Side-chain edits in a minibinder against a PIN domain protein

The target is a predicted nucleic acid-binding protein from Lachnospiraceae that contains a PIN domain: MLLVIDTNIIVNAIKSSNPNSKSVQLLRDVMLGKHTMCISGAIMDEYEDVLHRPELGLNPVLVDRFLAVIRIQGFQIDPLPTSQTLVEMNDEDDRAFFDVAKCLNVKLVTRNYKDYPVHELITLIDELY

The starting design is a minibinder of 63 residues: MSKAEFERQEKQAVRKVGRYIQKFINARAEALRTGTPAAIREYKKYALSILDLVLEAMRKDVH

The site is mostly helical. The binder's first helix lies along the target from Asn59 to Gln73, while its second reaches target residues including Ile14, Leu27, Arg28, Met31, Leu32 and Phe66. All structures and effects on binding described here come from computed models of the complex, not from measurements. Each mutant is made from and compared with the baseline, meaning the best design so far.

What happens on changing the binder's isoleucine 21 to phenylalanine, at a first-helix position that rests against target Arg65? Predicted affinity increases, and this mutant becomes the baseline. The ring keeps Arg65 and also reaches target Ala68, Val69 and Ile72. Covering more of this largely nonpolar surface probably outweighs the contacts lost elsewhere, which include hydrogen bonds.

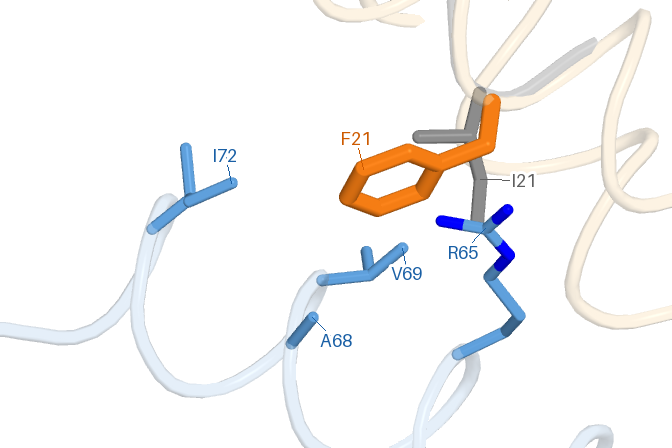
Isoleucine 21 to phenylalanine, with the old side chain in gray, the new one in orange, and target Arg65, Ala68, Val69 and Ile72 in blue. Here and below, any dashes link polar atoms that lie close in one sampled model; the discussion ignores those that don't recur across predictions.

Binder Arg28 leans on target Ile72, so what does arginine 28 to glutamate do? The edit is predicted to be tolerated, and the baseline stands. Glutamate touches Ile72 too, suggesting that the sign of the charge matters little here.

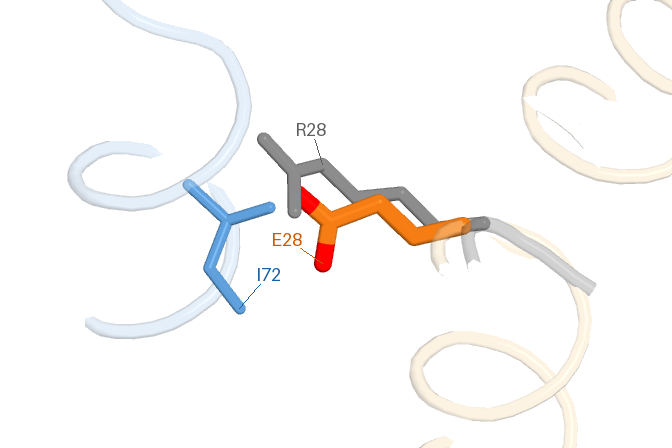
Arginine 28 to glutamate, beside target Ile72.

What about leucine 48 to phenylalanine, where the binder's second helix meets target Arg28, Met31 and Leu32? Predicted affinity holds level, and leucine stays. The ring retains target Arg28 and Leu32 but not Met31, so its extra bulk appears to add little.

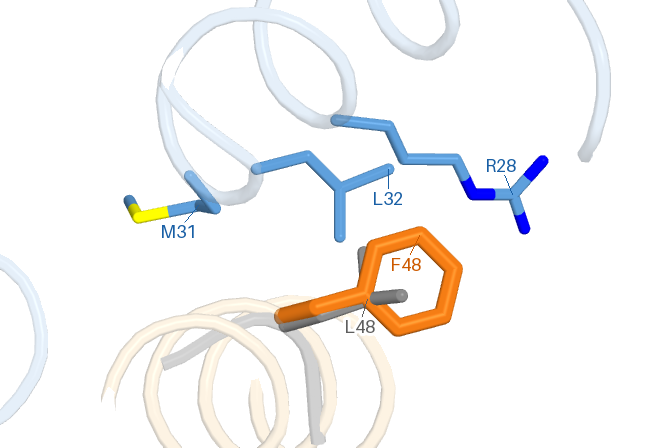
Leucine 48 to phenylalanine, with target Arg28, Met31 and Leu32.

With binder Phe21 spanning target Arg65, Ala68, Val69 and Ile72, how does phenylalanine 21 to proline fare? The predicted loss is large, and the edit is dropped. The mutant cannot be placed reliably on the target. Proline removes the aromatic ring and lacks the backbone amide hydrogen that a helix uses, so it may disturb both packing and fold.

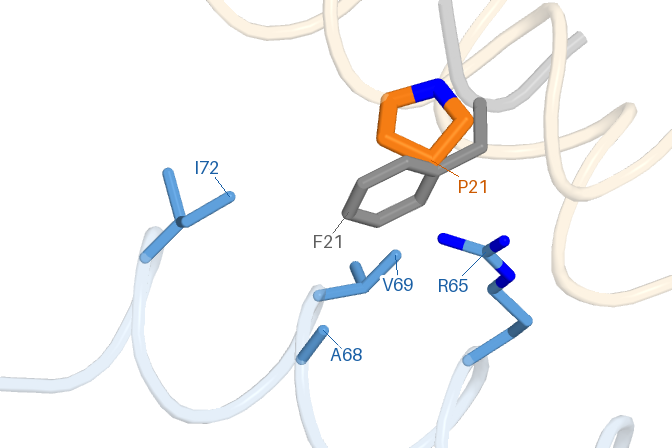
Phenylalanine 21 to proline, with target Arg65, Ala68, Val69 and Ile72.

Binder Ala13 only grazes target Leu62, so what follows from alanine 13 to serine? There is no appreciable predicted change, and alanine remains. Serine grazes Leu62 in the same way, probably too far out for its hydroxyl to matter.

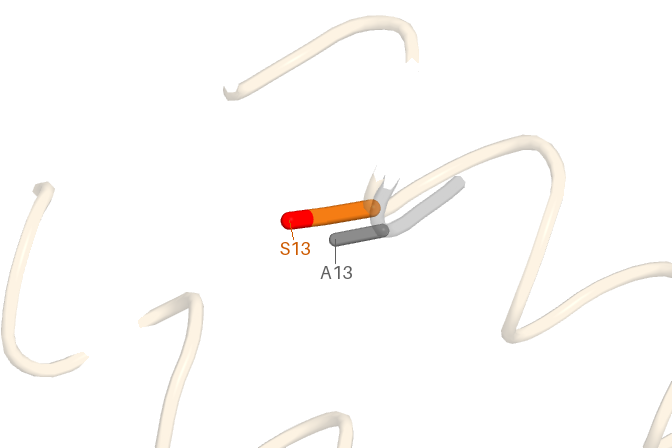
Alanine 13 to serine, with no target residue near enough to be drawn.

How does lysine 44 to aspartate affect a binder position that lies against target Leu32? It is predicted to be tolerated but is not carried forward. Aspartate still touches Leu32, a contact that seems not to require a positive charge.

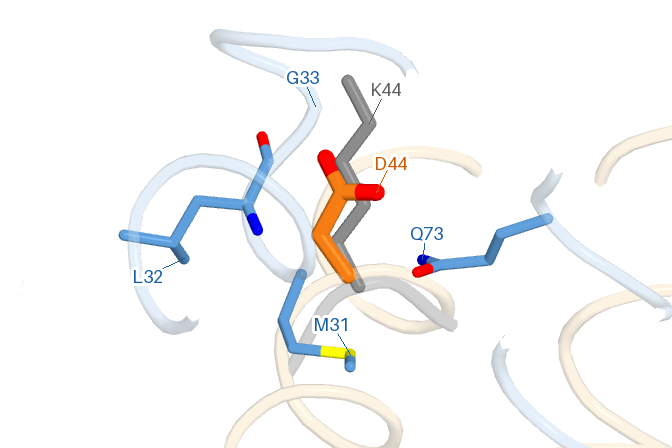
Lysine 44 to aspartate, near target Met31, Leu32, Gly33 and Gln73.

Binder Leu51 sits among target Leu27, Arg28, Met31 and Phe66, so what comes of leucine 51 to lysine? Predicted affinity decreases sharply, and leucine is kept. Of those partners lysine retains only Met31, reaching target Gln73 instead, and contacts shift along both binder helices. A charged tip is probably costly in this mostly hydrophobic patch.

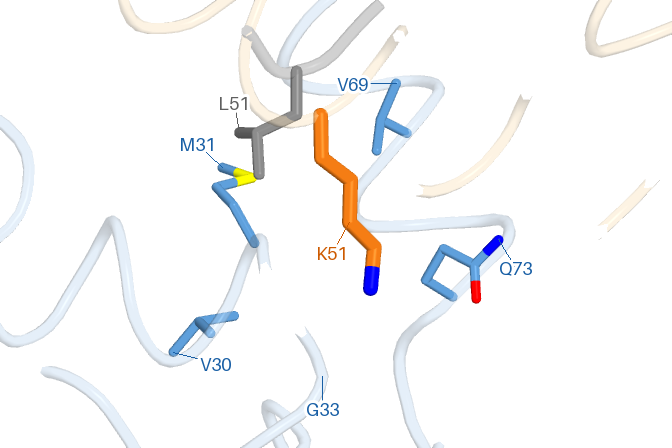
Leucine 51 to lysine, with the old binder laid onto the new pose beside target Val30, Met31, Gly33, Val69 and Gln73.

What is the effect of phenylalanine 21 to alanine, where the binder's ring covers target Arg65, Ala68, Val69 and Ile72? The edit is predicted to be damaging and is set aside. Alanine reaches only Arg65. Since alanine suits a helix well, the missing nonpolar packing is the likely cause.

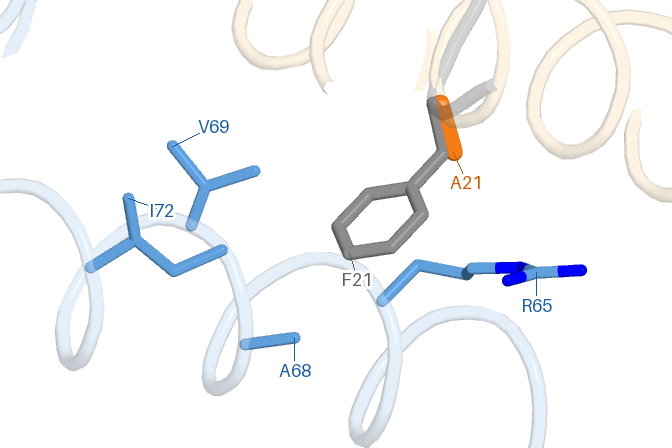
Phenylalanine 21 to alanine, facing target Arg65, Ala68, Val69 and Ile72.

One turn along, binder Phe24 presses on target Val69, Ile72 and Gln73, so what does phenylalanine 24 to serine bring? It brings a large predicted loss, and the baseline keeps its ring. Serine makes no lasting contact with the target and is presumably too short and polar to cover this surface.

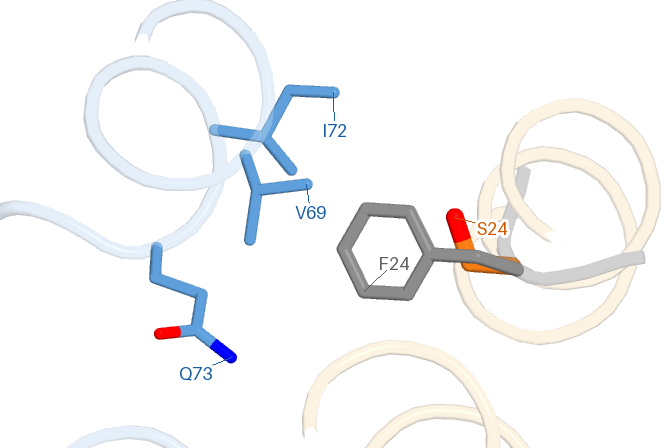
Phenylalanine 24 to serine, with target Val69, Ile72 and Gln73.

What of leucine 55 to methionine, where the binder touches target Ala13, Ile14 and Val24? Predicted affinity is about the same, so leucine stays. Methionine holds on to Val24 alone, and the contacts do not explain why losing the others costs so little.

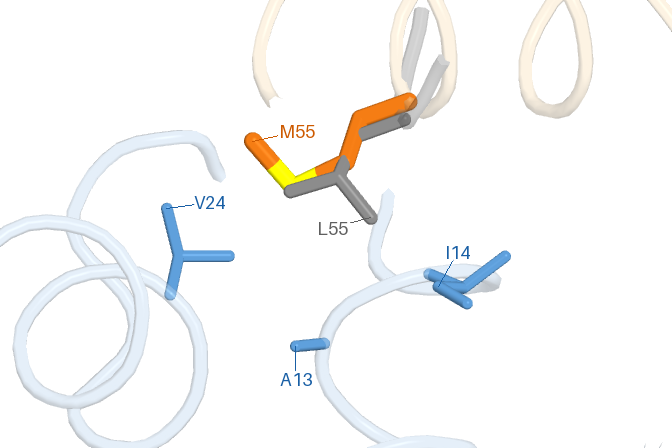
Leucine 55 to methionine, with target Ala13, Ile14 and Val24.

Binder Glu10 both rests on and hydrogen bonds to target Asn59, so how does glutamate 10 to leucine compare? The swap is predicted to be tolerated, leaving the baseline as it is. Leucine touches Asn59 without the hydrogen bond, which may be worth little because water can satisfy the same groups.

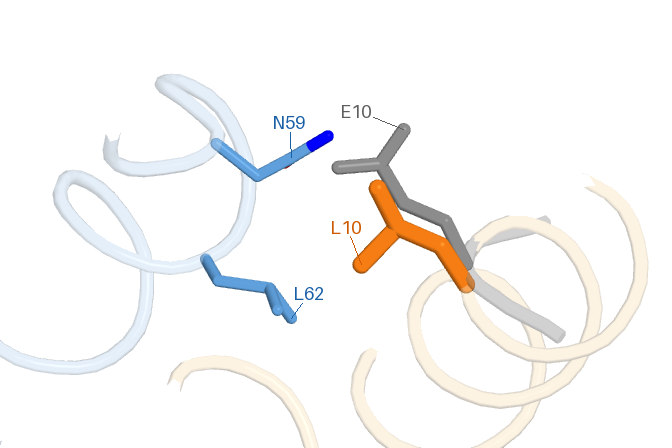
Glutamate 10 to leucine, near target Asn59 and Leu62.

In the binder's tail, Asp61 hydrogen bonds to the backbone of target Asn59, so what does aspartate 61 to phenylalanine do? It is predicted to be advantageous, and Phe61 joins Phe21 in the baseline. The new ring merely brushes target Gly57 and Asn59, which does not explain the gain. Elsewhere, binder Ile25 meets target Ile72, binder Val54 meets target Phe66, and binder Tyr43 hydrogen bonds to target Gln73, while binder Glu10 and Leu55 lose some packing. The benefit may come from a small resettling of the whole binder.

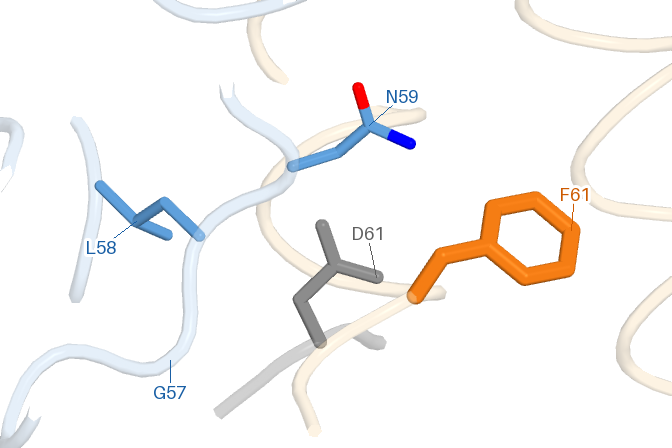
Aspartate 61 to phenylalanine, beside target Gly57, Leu58 and Asn59.

What results from glycine 18 to aspartate, at a binder position that scarcely reaches target Arg65? Predicted affinity hardly moves, and glycine is retained. Aspartate forms a salt bridge with Arg65, but binder Phe21 loses its contact with that arginine and binder Val14 parts from target Val61. These changes may cancel out.

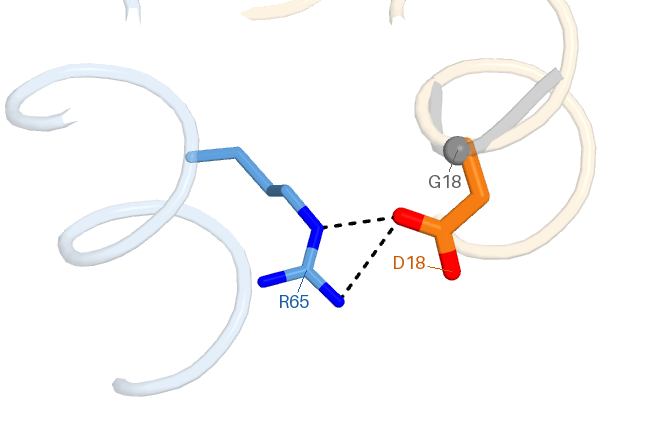
Glycine 18 to aspartate, next to target Arg65.

With binder Leu51 now against target Leu27, Arg28 and Met31, how does leucine 51 to tyrosine turn out? Predicted affinity decreases, and the edit is left behind. Tyrosine gives up target Leu27 and Arg28 and lies against Val30, Met31, Val69 and Gln73. Its long, polar-tipped ring probably fits poorly in the space that leucine fills.

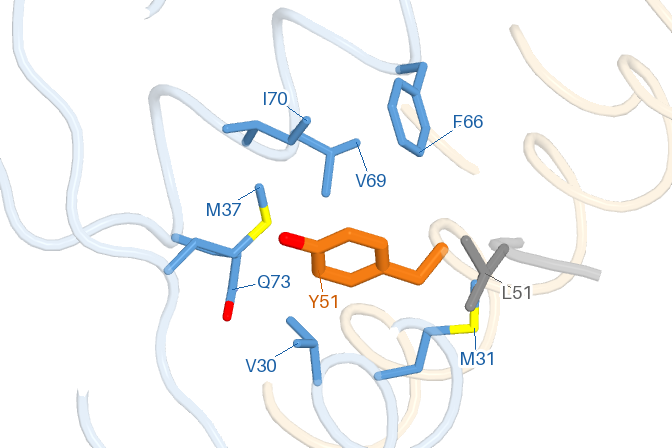
Leucine 51 to tyrosine, among target residues including Val30, Met31, Phe66, Val69 and Gln73.

What does glutamate 10 to leucine do on the current baseline, where binder Glu10 simply hydrogen bonds to target Asn59? Again there is neither a predicted gain nor a loss, and glutamate stays. Leucine trades the bond for packing against Asn59, and either seems to serve.

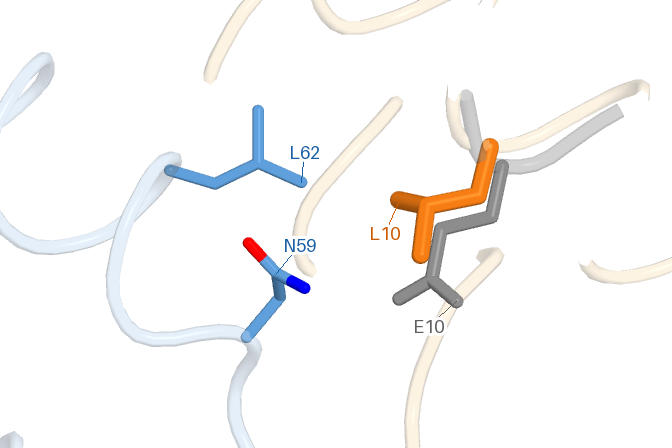
Glutamate 10 to leucine, shown with target Asn59 and Leu62.

How about phenylalanine 24 to tyrosine, where the binder covers target Val69, Ile72 and Gln73? This is predicted to be tolerated, without displacing the baseline. Tyrosine keeps target Val69 and Ile72, adds Met31 and hydrogen bonds to Gln73. Taken with the serine mutant, this suggests that the ring matters far more than a hydroxyl.

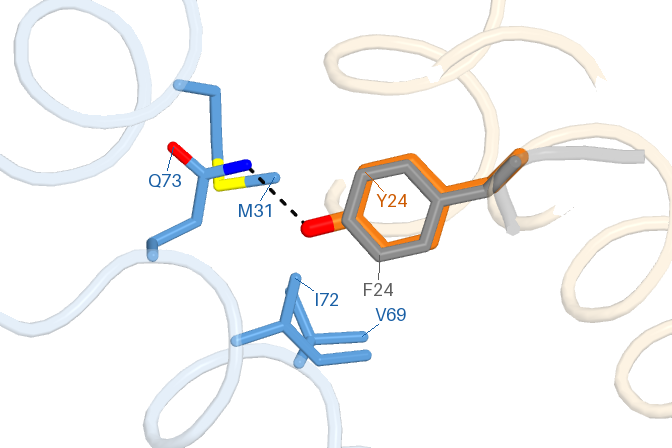
Phenylalanine 24 to tyrosine, with target Met31, Val69, Ile72 and Gln73.

What follows from leucine 51 to isoleucine, at the binder's contact with target Leu27, Arg28 and Met31? Predicted affinity is essentially unchanged, and leucine remains. Isoleucine settles against target Met31 and Phe66. Unlike lysine or tyrosine, it matches leucine in size and nonpolar character, which probably lets it stand in.

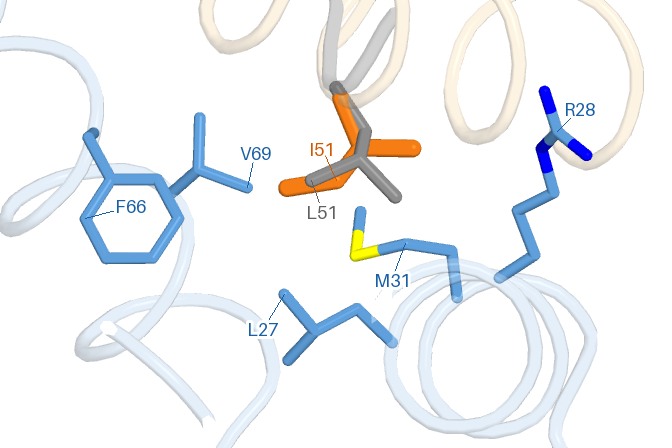
Leucine 51 to isoleucine, with target Leu27, Arg28, Met31, Phe66 and Val69.

Binder Tyr43 hydrogen bonds to target Gln73, so what comes of tyrosine 43 to tryptophan? The prediction is much the same, and tyrosine is kept. Tryptophan also bonds to Gln73 and rests against it, while binder Ile25 loses target Ile72. The exchange appears roughly even.

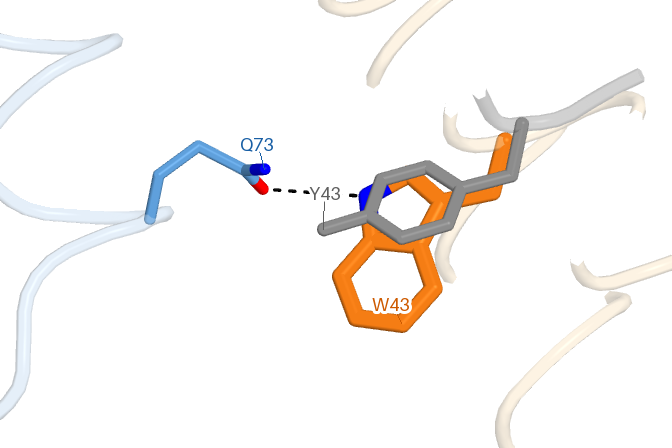
Tyrosine 43 to tryptophan, beside target Gln73.

What happens with valine 14 to glutamate, where the binder touches target Val61 and Leu62? The edit is predicted to be neutral and is not adopted. Glutamate keeps target Val61 and hydrogen bonds to Asn59, perhaps making up for the lost Leu62 contact.

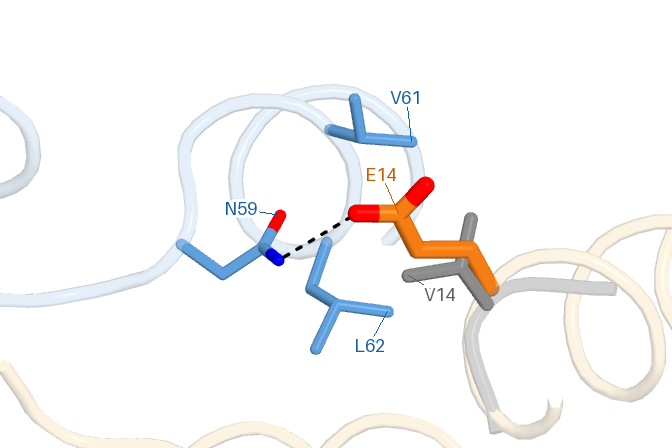
Valine 14 to glutamate, with target Asn59, Val61 and Leu62.

The best design overall carries isoleucine 21 to phenylalanine and aspartate 61 to phenylalanine, and its predicted affinity is far above that of the start: MSKAEFERQEKQAVRKVGRYFQKFINARAEALRTGTPAAIREYKKYALSILDLVLEAMRKFVH

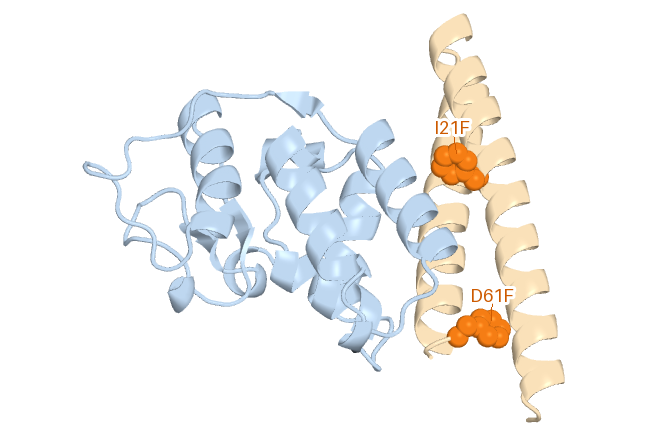
The whole final complex, with the target in pale blue, the binder in pale orange, and side chains that differ from the start as orange spheres.

What, then, does this target want from a binder? The predictions favor aromatic rings at binder positions 21 and 24, covering the target helix around Val69 and Ile72. Phenylalanine does best of the residues tried at 21, and either phenylalanine or tyrosine serves at 24. At binder position 51 they favor a medium-sized aliphatic side chain, leucine or isoleucine, against target Met31. They also prefer phenylalanine to aspartate at binder position 61, possibly for indirect reasons. In the final model, binder Met58 nestles among target Ile14, Leu58, Leu62, Val63 and Phe66, and binder Asp52 forms a salt bridge with target Arg28, though no mutant tests either.

Binder positions 10, 13, 14, 18, 28, 43, 44, 48 and 55 accept the substitutions tried with little predicted effect, even where a new salt bridge or hydrogen bond forms. The predictions argue against proline or alanine at 21, a small polar residue at 24, and lysine's charge or tyrosine's bulk at 51.